Student: The target is the DRBM domain of Ribonuclease 3 from Anoxybacillus flavithermus.

Target sequence: DYKSQLQEFVQRDGSGVLEYKILQERGPAHNKEFVSRVSLNGEELGVGVGRSKKEAEQRAAQMALAKLKQ

Starting nanobody, numbered sequentially: QVQLVESGGGLVQPGGSLRLSCVASGFDPSEYSSVLEGWFRQAPGKEREGLSLISMKNGDRTSYSDSVKGRFTISRDNAKNTVYLQMNSLKPEDTAVYYCVAVLVLYDLGFLYWGQGTQVTVSS

Structure prediction before any mutation:
Amino acid sequence: DYKSQLQEFVQRDGSGVLEYKILQERGPAHNKEFVSRVSLNGEELGVGVGRSKKEAEQRAAQMALAKLKQ
Amino acid sequence: QVQLVESGGGLVQPGGSLRLSCVASGFDPSEYSSVLEGWFRQAPGKEREGLSLISMKNGDRTSYSDSVKGRFTISRDNAKNTVYLQMNSLKPEDTAVYYCVAVLVLYDLGFLYWGQGTQVTVSS
């Protein structure tokens, strides 16, 4: 679970507050796609796209983890 | 207008490789706080599946679905404004229409754009 991993990573470093925001949802109700962004203290760390809010958020968290572990 | 043009699809044998390309145009990246590009696919009778995203300005920032991690690699050529998907060890279940996607972020708004798709067929 990438969201949980990201939360744990940030808490261990004392780095602040994660925020997820749905930036867009498009398509008919049975075929929607969502764009989610995750930020740390206002700085964008990752963006994800998925067919549900949860999936988009998980993808955003995955990208954020990749950025932070560099 | 934003345009995404895919190429590189086709027929390939199992175990083979293909490289998909997507050329993005019709927007100025400097007008957005971030720009990401990537790939989705849709197999017959299945929902569209997200495969990978890459940041336009930080090409080391990527994500991959578990279904393709280790076999597919996303990359960018900033000079050509092109994103690639290198697909190795292809299987019949990889048969799908592959779509390029772009996400343009400005403030708290995200704009999502799709290409028209390119067919990849892996014949058994």

Tutor: All structures and outcomes here are computed predictions, untested by experiment.

Student: Quick sanity check on D108Y with G110W, in the binder's CDR3: gain, loss, or wash?

Tutor: A predicted loss. In the parent, D108 rests against target K21 and forms a salt bridge with R37, while the G110 backbone hydrogen-bonds to target L23 and Q24. The candidate has no reliable pose, so lost charge and crowding by tryptophan are only possible explanations.

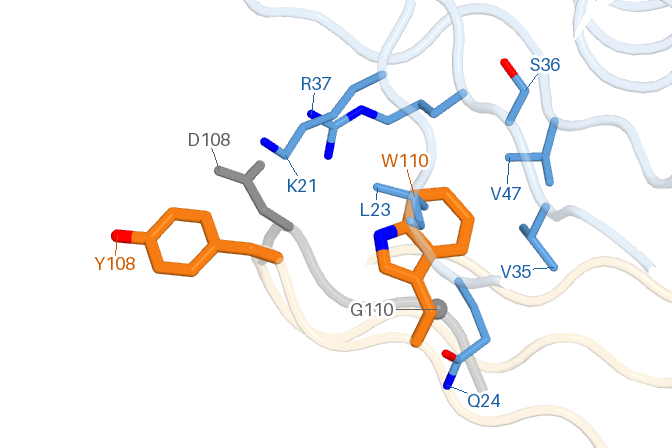
D108Y and G110W laid onto the parent's pose, with old side chains gray, new ones orange, and target residues, including K21, L23, Q24 and R37, blue. Dashes in these pictures mark polar contacts in a single prediction; the discussion ignores those that don't recur across predictions.

Student: Weaker or stronger: the binder with L36Y in CDR1 and L112A in CDR3?

Tutor: Far stronger in the predictions, and it becomes the parent. Y36 keeps leucine's contacts with target V47 and M63, adding packing and a hydrogen bond to E44. A112 leaves target V35 but keeps V49 and its backbone bond to R26. Binder D60 also gains a salt bridge to target K67, while binder E47 loses one to R51. Neither mutation can take sole credit.

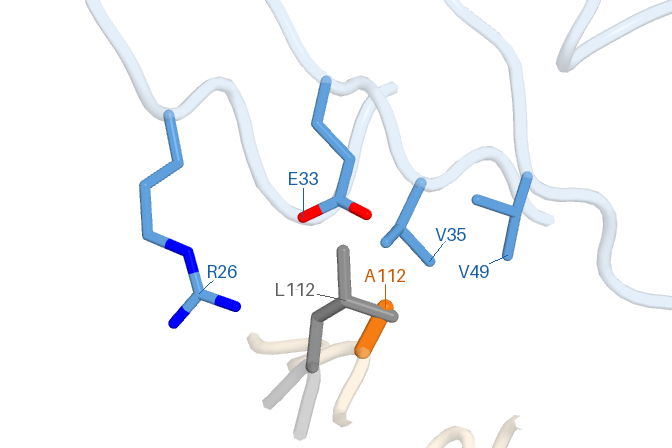
L112A beside target R26, E33, V35 and V49.

Student: Is the binder worse than this new parent after D108I and A112Y?

Tutor: Yes, it is predicted to bind worse. I108 only grazes target L23 and R37, and an uncharged side chain cannot keep the salt bridge. Y112 adds packing against target E33 and V35, but binder W114 loses its hydrogen bond to E33. Either mutation could be responsible.

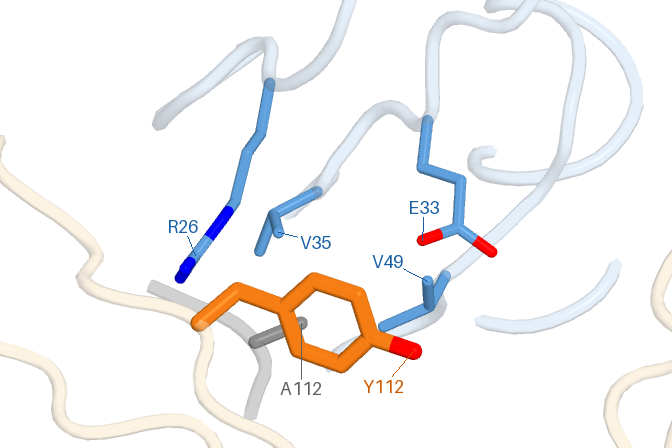
A112Y beside target R26, E33, V35 and V49.

Student: D60G in CDR2 with L109N in CDR3: gain, loss, or wash?

Tutor: A computed loss. Glycine gives up the salt bridge to target K67, and neighboring binder R61 loses contacts with target E44 and L45. Position 109 only brushes target L23 either way, so the CDR2 change seems the likelier cause.

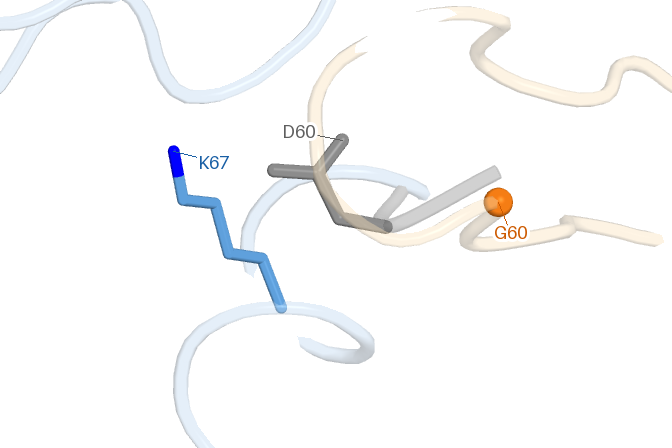
D60G beside target K67.

Student: Weaker or stronger with V105I and G110E, both in CDR3?

Tutor: Far weaker, as modelled. In the parent, V105 lies against target L23, and G110 pairs with that residue backbone to backbone. No dependable pose emerges for the candidate. Larger side chains may disrupt this close approach, but that is an inference.

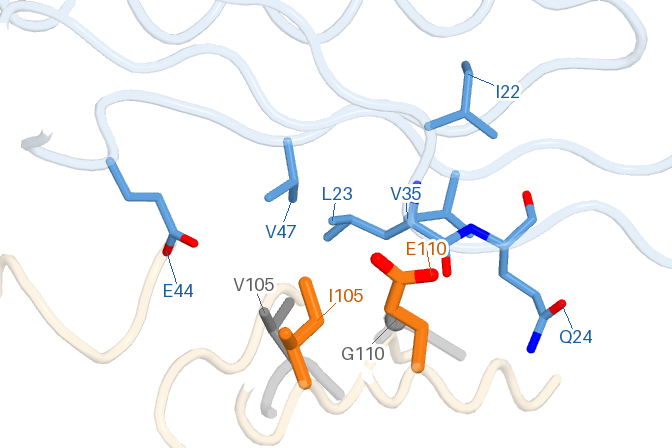
V105I and G110E laid onto the parent's pose near target L23, Q24, V35 and V47.

Student: Does the binder fall behind the parent with Y36G and G110E?

Tutor: Yes, its predicted binding is far worse, and it sits differently. G36 keeps none of tyrosine's contacts with target E44, V47 and M63. E110 trades the backbone bond to target L23 for packing on K21 and L23 and a salt bridge to R37, but lies near the similarly charged E44.

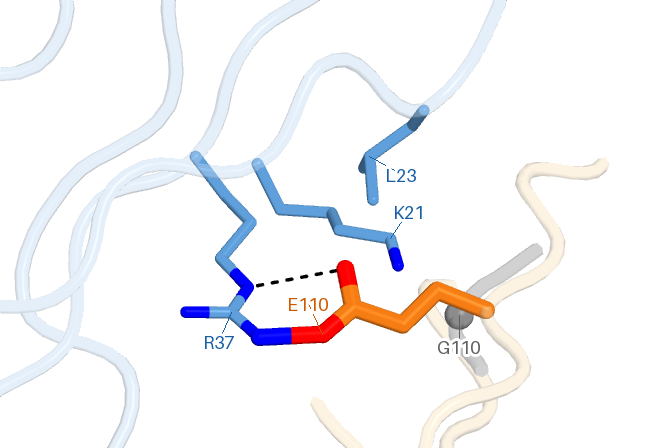
G110E near target K21, L23 and R37, with the parent laid onto the new pose.

Student: Quick check on V103T and L109M in CDR3: gain, loss, or wash?

Tutor: A loss, by prediction. T103 still meets target V47, and M109, like leucine, hardly reaches L23, so the local contacts don't explain it. Farther away, binder D108 gains a salt bridge to target K21, while binder D60 and R61 lose contacts with target K67, E44 and L45.

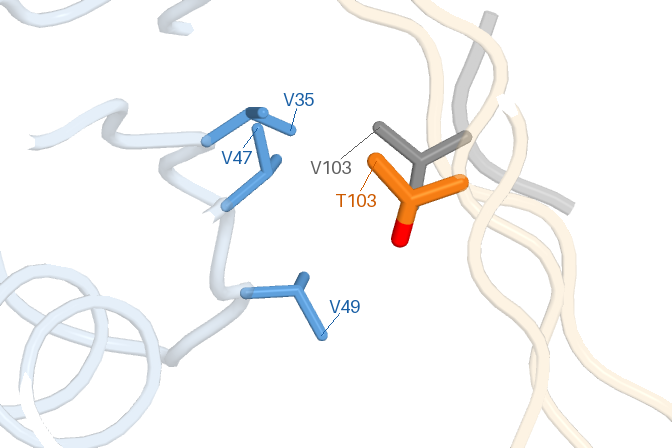
V103T beside target V35, V47 and V49.

Student: Weaker or stronger: D60G together with Y107R in CDR3?

Tutor: Weaker, the predictions say. Position 107 bonds to target R37 through its backbone, which arginine does too. G60 again forfeits the bridge to target K67, and binder R61 again loses contacts. That repetition points toward D60G without isolating it.

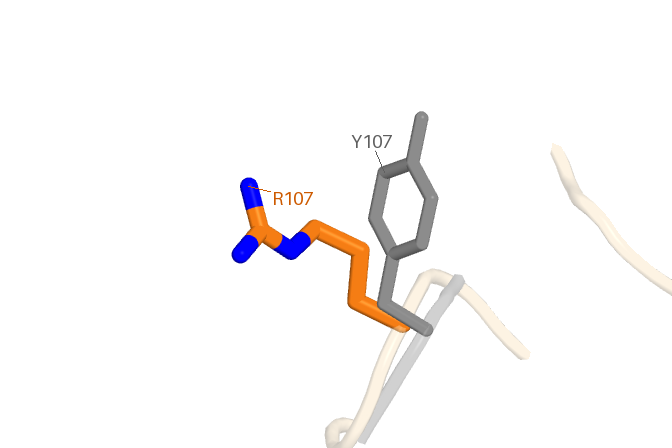
Y107R, with no target residue near enough to draw.

Student: Is the binder worse than the parent after V103W alone?

Tutor: Yes, it is expected to bind far worse. V103 sits against V47 on a target strand, and the tryptophan candidate cannot be placed with confidence. The large ring probably lacks room there.

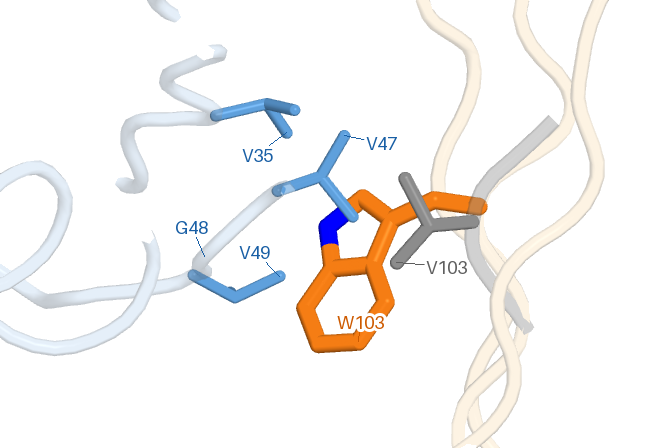
V103W laid onto the parent's pose near target V35, V47, G48 and V49.

Student: F111S in CDR3: gain, loss, or wash?

Tutor: A predicted gain, and this candidate becomes the parent. Phenylalanine leans on target Q24, whereas serine hydrogen-bonds to it, and a hydroxyl plausibly suits that polar amide better. Binder E47 also regains its salt bridge to target R51, though some packing on target V47 and V49 is lost.

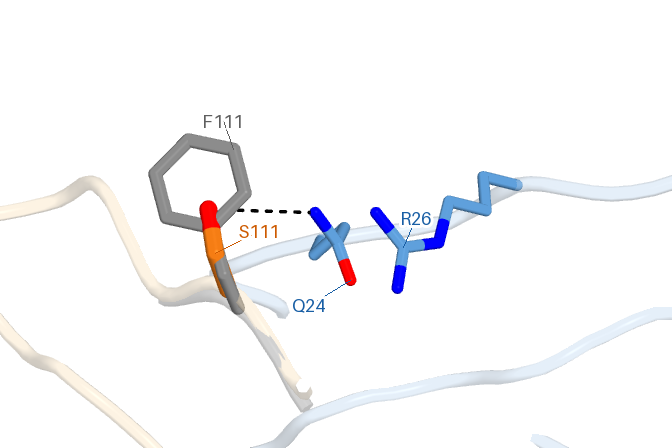
F111S beside target Q24 and R26.

Student: Weaker or stronger with Y36M?

Tutor: Far weaker, as computed. Methionine still touches target E44 and V47, but loses M63 and the hydrogen bond to E44. Binder D60 and R61 lose polar contacts too. This single mutation suggests that tyrosine's combination of ring and hydroxyl matters here.

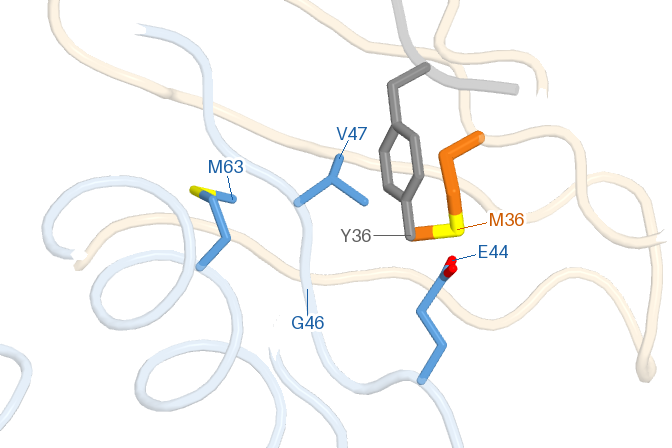
Y36M beside target E44, G46, V47 and M63.

Student: Is the binder worse than the parent after R61K in CDR2 and D108R?

Tutor: Yes, modelled binding is worse. K61 keeps only the contact with target K67, losing arginine's packing on L45 and M63 and its bonds to the E44 and L45 backbone. R108 still meets target K21, but its positive charge cannot pair with R37. Binder D60 loses its salt bridge as well.

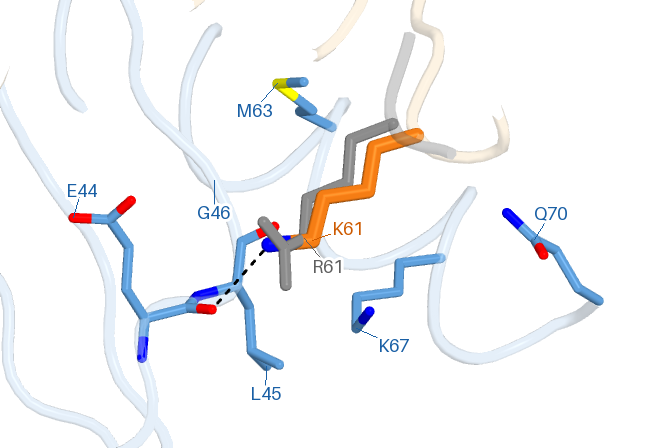
R61K beside target E44, L45, M63 and K67.

Student: Quick sanity check on V103P: gain, loss, or wash?

Tutor: A large predicted loss. In this parent, V103 only skims target V35, V47 and V49, and the candidate has no trustworthy pose, so contacts explain little. Proline restricts the backbone and removes an amide hydrogen, which may distort the base of CDR3.

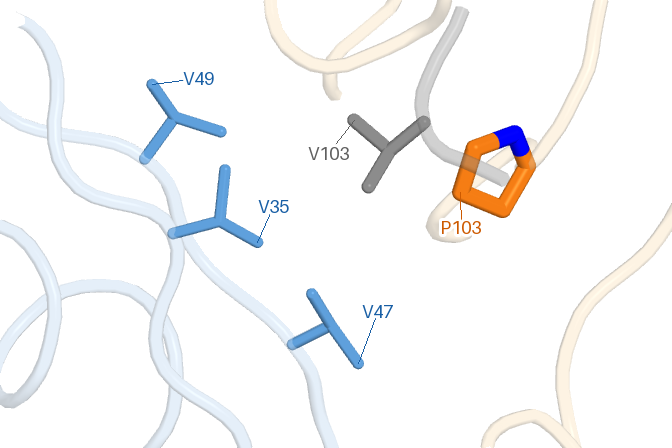
V103P beside target V35, V47 and V49.

Student: Weaker or stronger: the binder with L109S?

Tutor: Neither. Predicted binding is about the same, and the parent stays. Leucine and serine both make only glancing contact with target L23, so this side chain seems to contribute little.

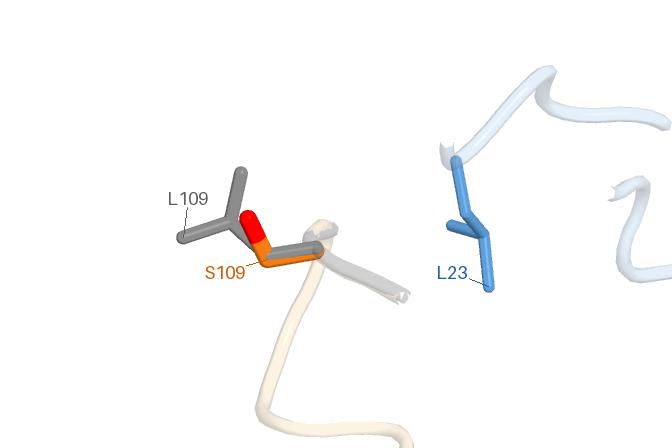
L109S beside target L23.

Student: Do Y36I and L109F leave the binder worse than the parent?

Tutor: Yes, it is predicted to bind worse. I36 preserves the nonpolar contacts with target V47 and M63 but lets go of E44, while F109 scarcely reaches target L23 and Q24. Binder E47 and D60 lose their salt bridges, despite extra packing elsewhere. Nonpolar contact alone seems not to replace tyrosine.

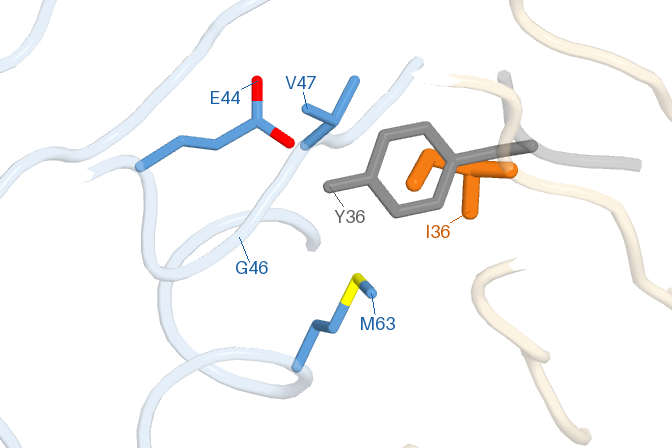
Y36I beside target E44, G46, V47 and M63.

Student: L109I with A112Y: gain, loss, or wash?

Tutor: A modelled loss. I109 remains at the fringe of target L23. Y112 keeps the backbone bonds to target Q24 and R26 and adds packing on E33, V35 and V49. However, binder G110 and S111 lose their bonds to Q24, and binder F40 leaves V49. The ring may gain its contacts at its neighbors' expense.

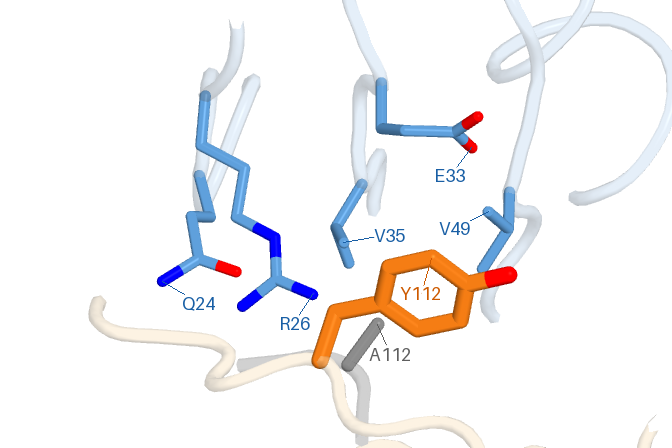
A112Y beside target Q24, R26, E33, V35 and V49.

Student: Weaker or stronger with L53D and R61D, both in CDR2?

Tutor: Stronger by prediction, and both are kept. D53 exchanges leucine's packing on target M63 for a salt bridge to R59. D61 gives up arginine's contacts with target E44, L45 and M63, but bridges to K67 and hydrogen-bonds to Q70. Binder D60 and E47 lose their own bridges. Acidic residues appear to suit this positively charged helix face, though the two effects cannot be separated.

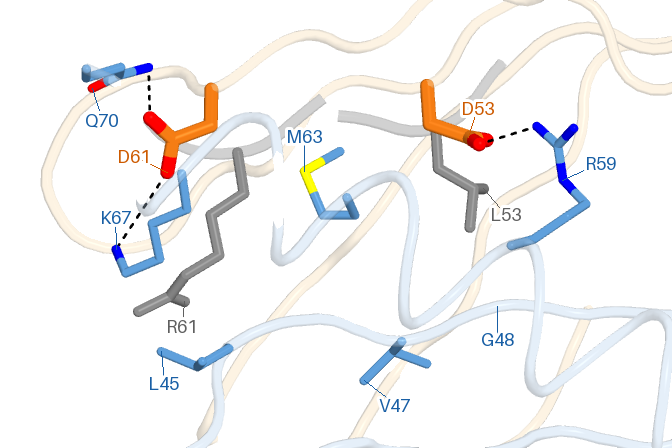
L53D and R61D beside target L45, R59, M63, K67 and Q70.

Student: Which candidate is best overall?

Tutor: That one, carrying L36Y, L53D, R61D, F111S and L112A. It is predicted to bind far better than the starting nanobody, with a confidently modelled interface.

Its sequence: QVQLVESGGGLVQPGGSLRLSCVASGFDPSEYSSVYEGWFRQAPGKEREGLSDISMKNGDDTSYSDSVKGRFTISRDNAKNTVYLQMNSLKPEDTAVYYCVAVLVLYDLGSAYWGQGTQVTVSS

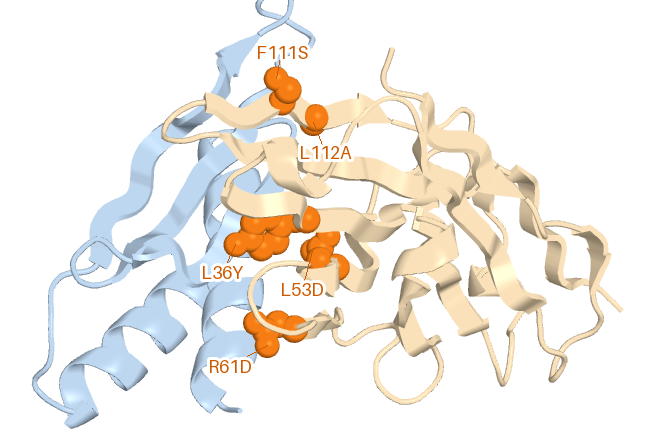
The whole final complex, with the target pale blue, the binder pale orange, and side chains that differ from the start as orange spheres.

Student: So what does this target want from a binder?

Tutor: The predictions favor tyrosine at binder position 36, where it covers target V47 and M63 while hydrogen-bonding to E44. They also favor acidic side chains facing the target's basic ones: binder D53 toward R59, D108 toward K21 and R37, and an aspartate at 60 or 61 toward K67. The evidence for those charges comes from paired mutations, so it is less direct.

Along the target's strands, they favor compact CDR3 residues. Valines at 103 and 105 cover the nonpolar patch of target L23, V35, V47 and V49. Binder G110, S111 and A112 supply hydrogen bonds to target L23, Q24 and R26, mostly through the backbone. Position 109 accepts leucine or serine about equally.

The predictions argue against tryptophan or proline at 103 and methionine at 36, each very costly alone. Paired mutations also caution against glycine or isoleucine at 36, large side chains at 110, tyrosine at 112, and removing an aspartate that leaves target R37 or K67 without a charged partner.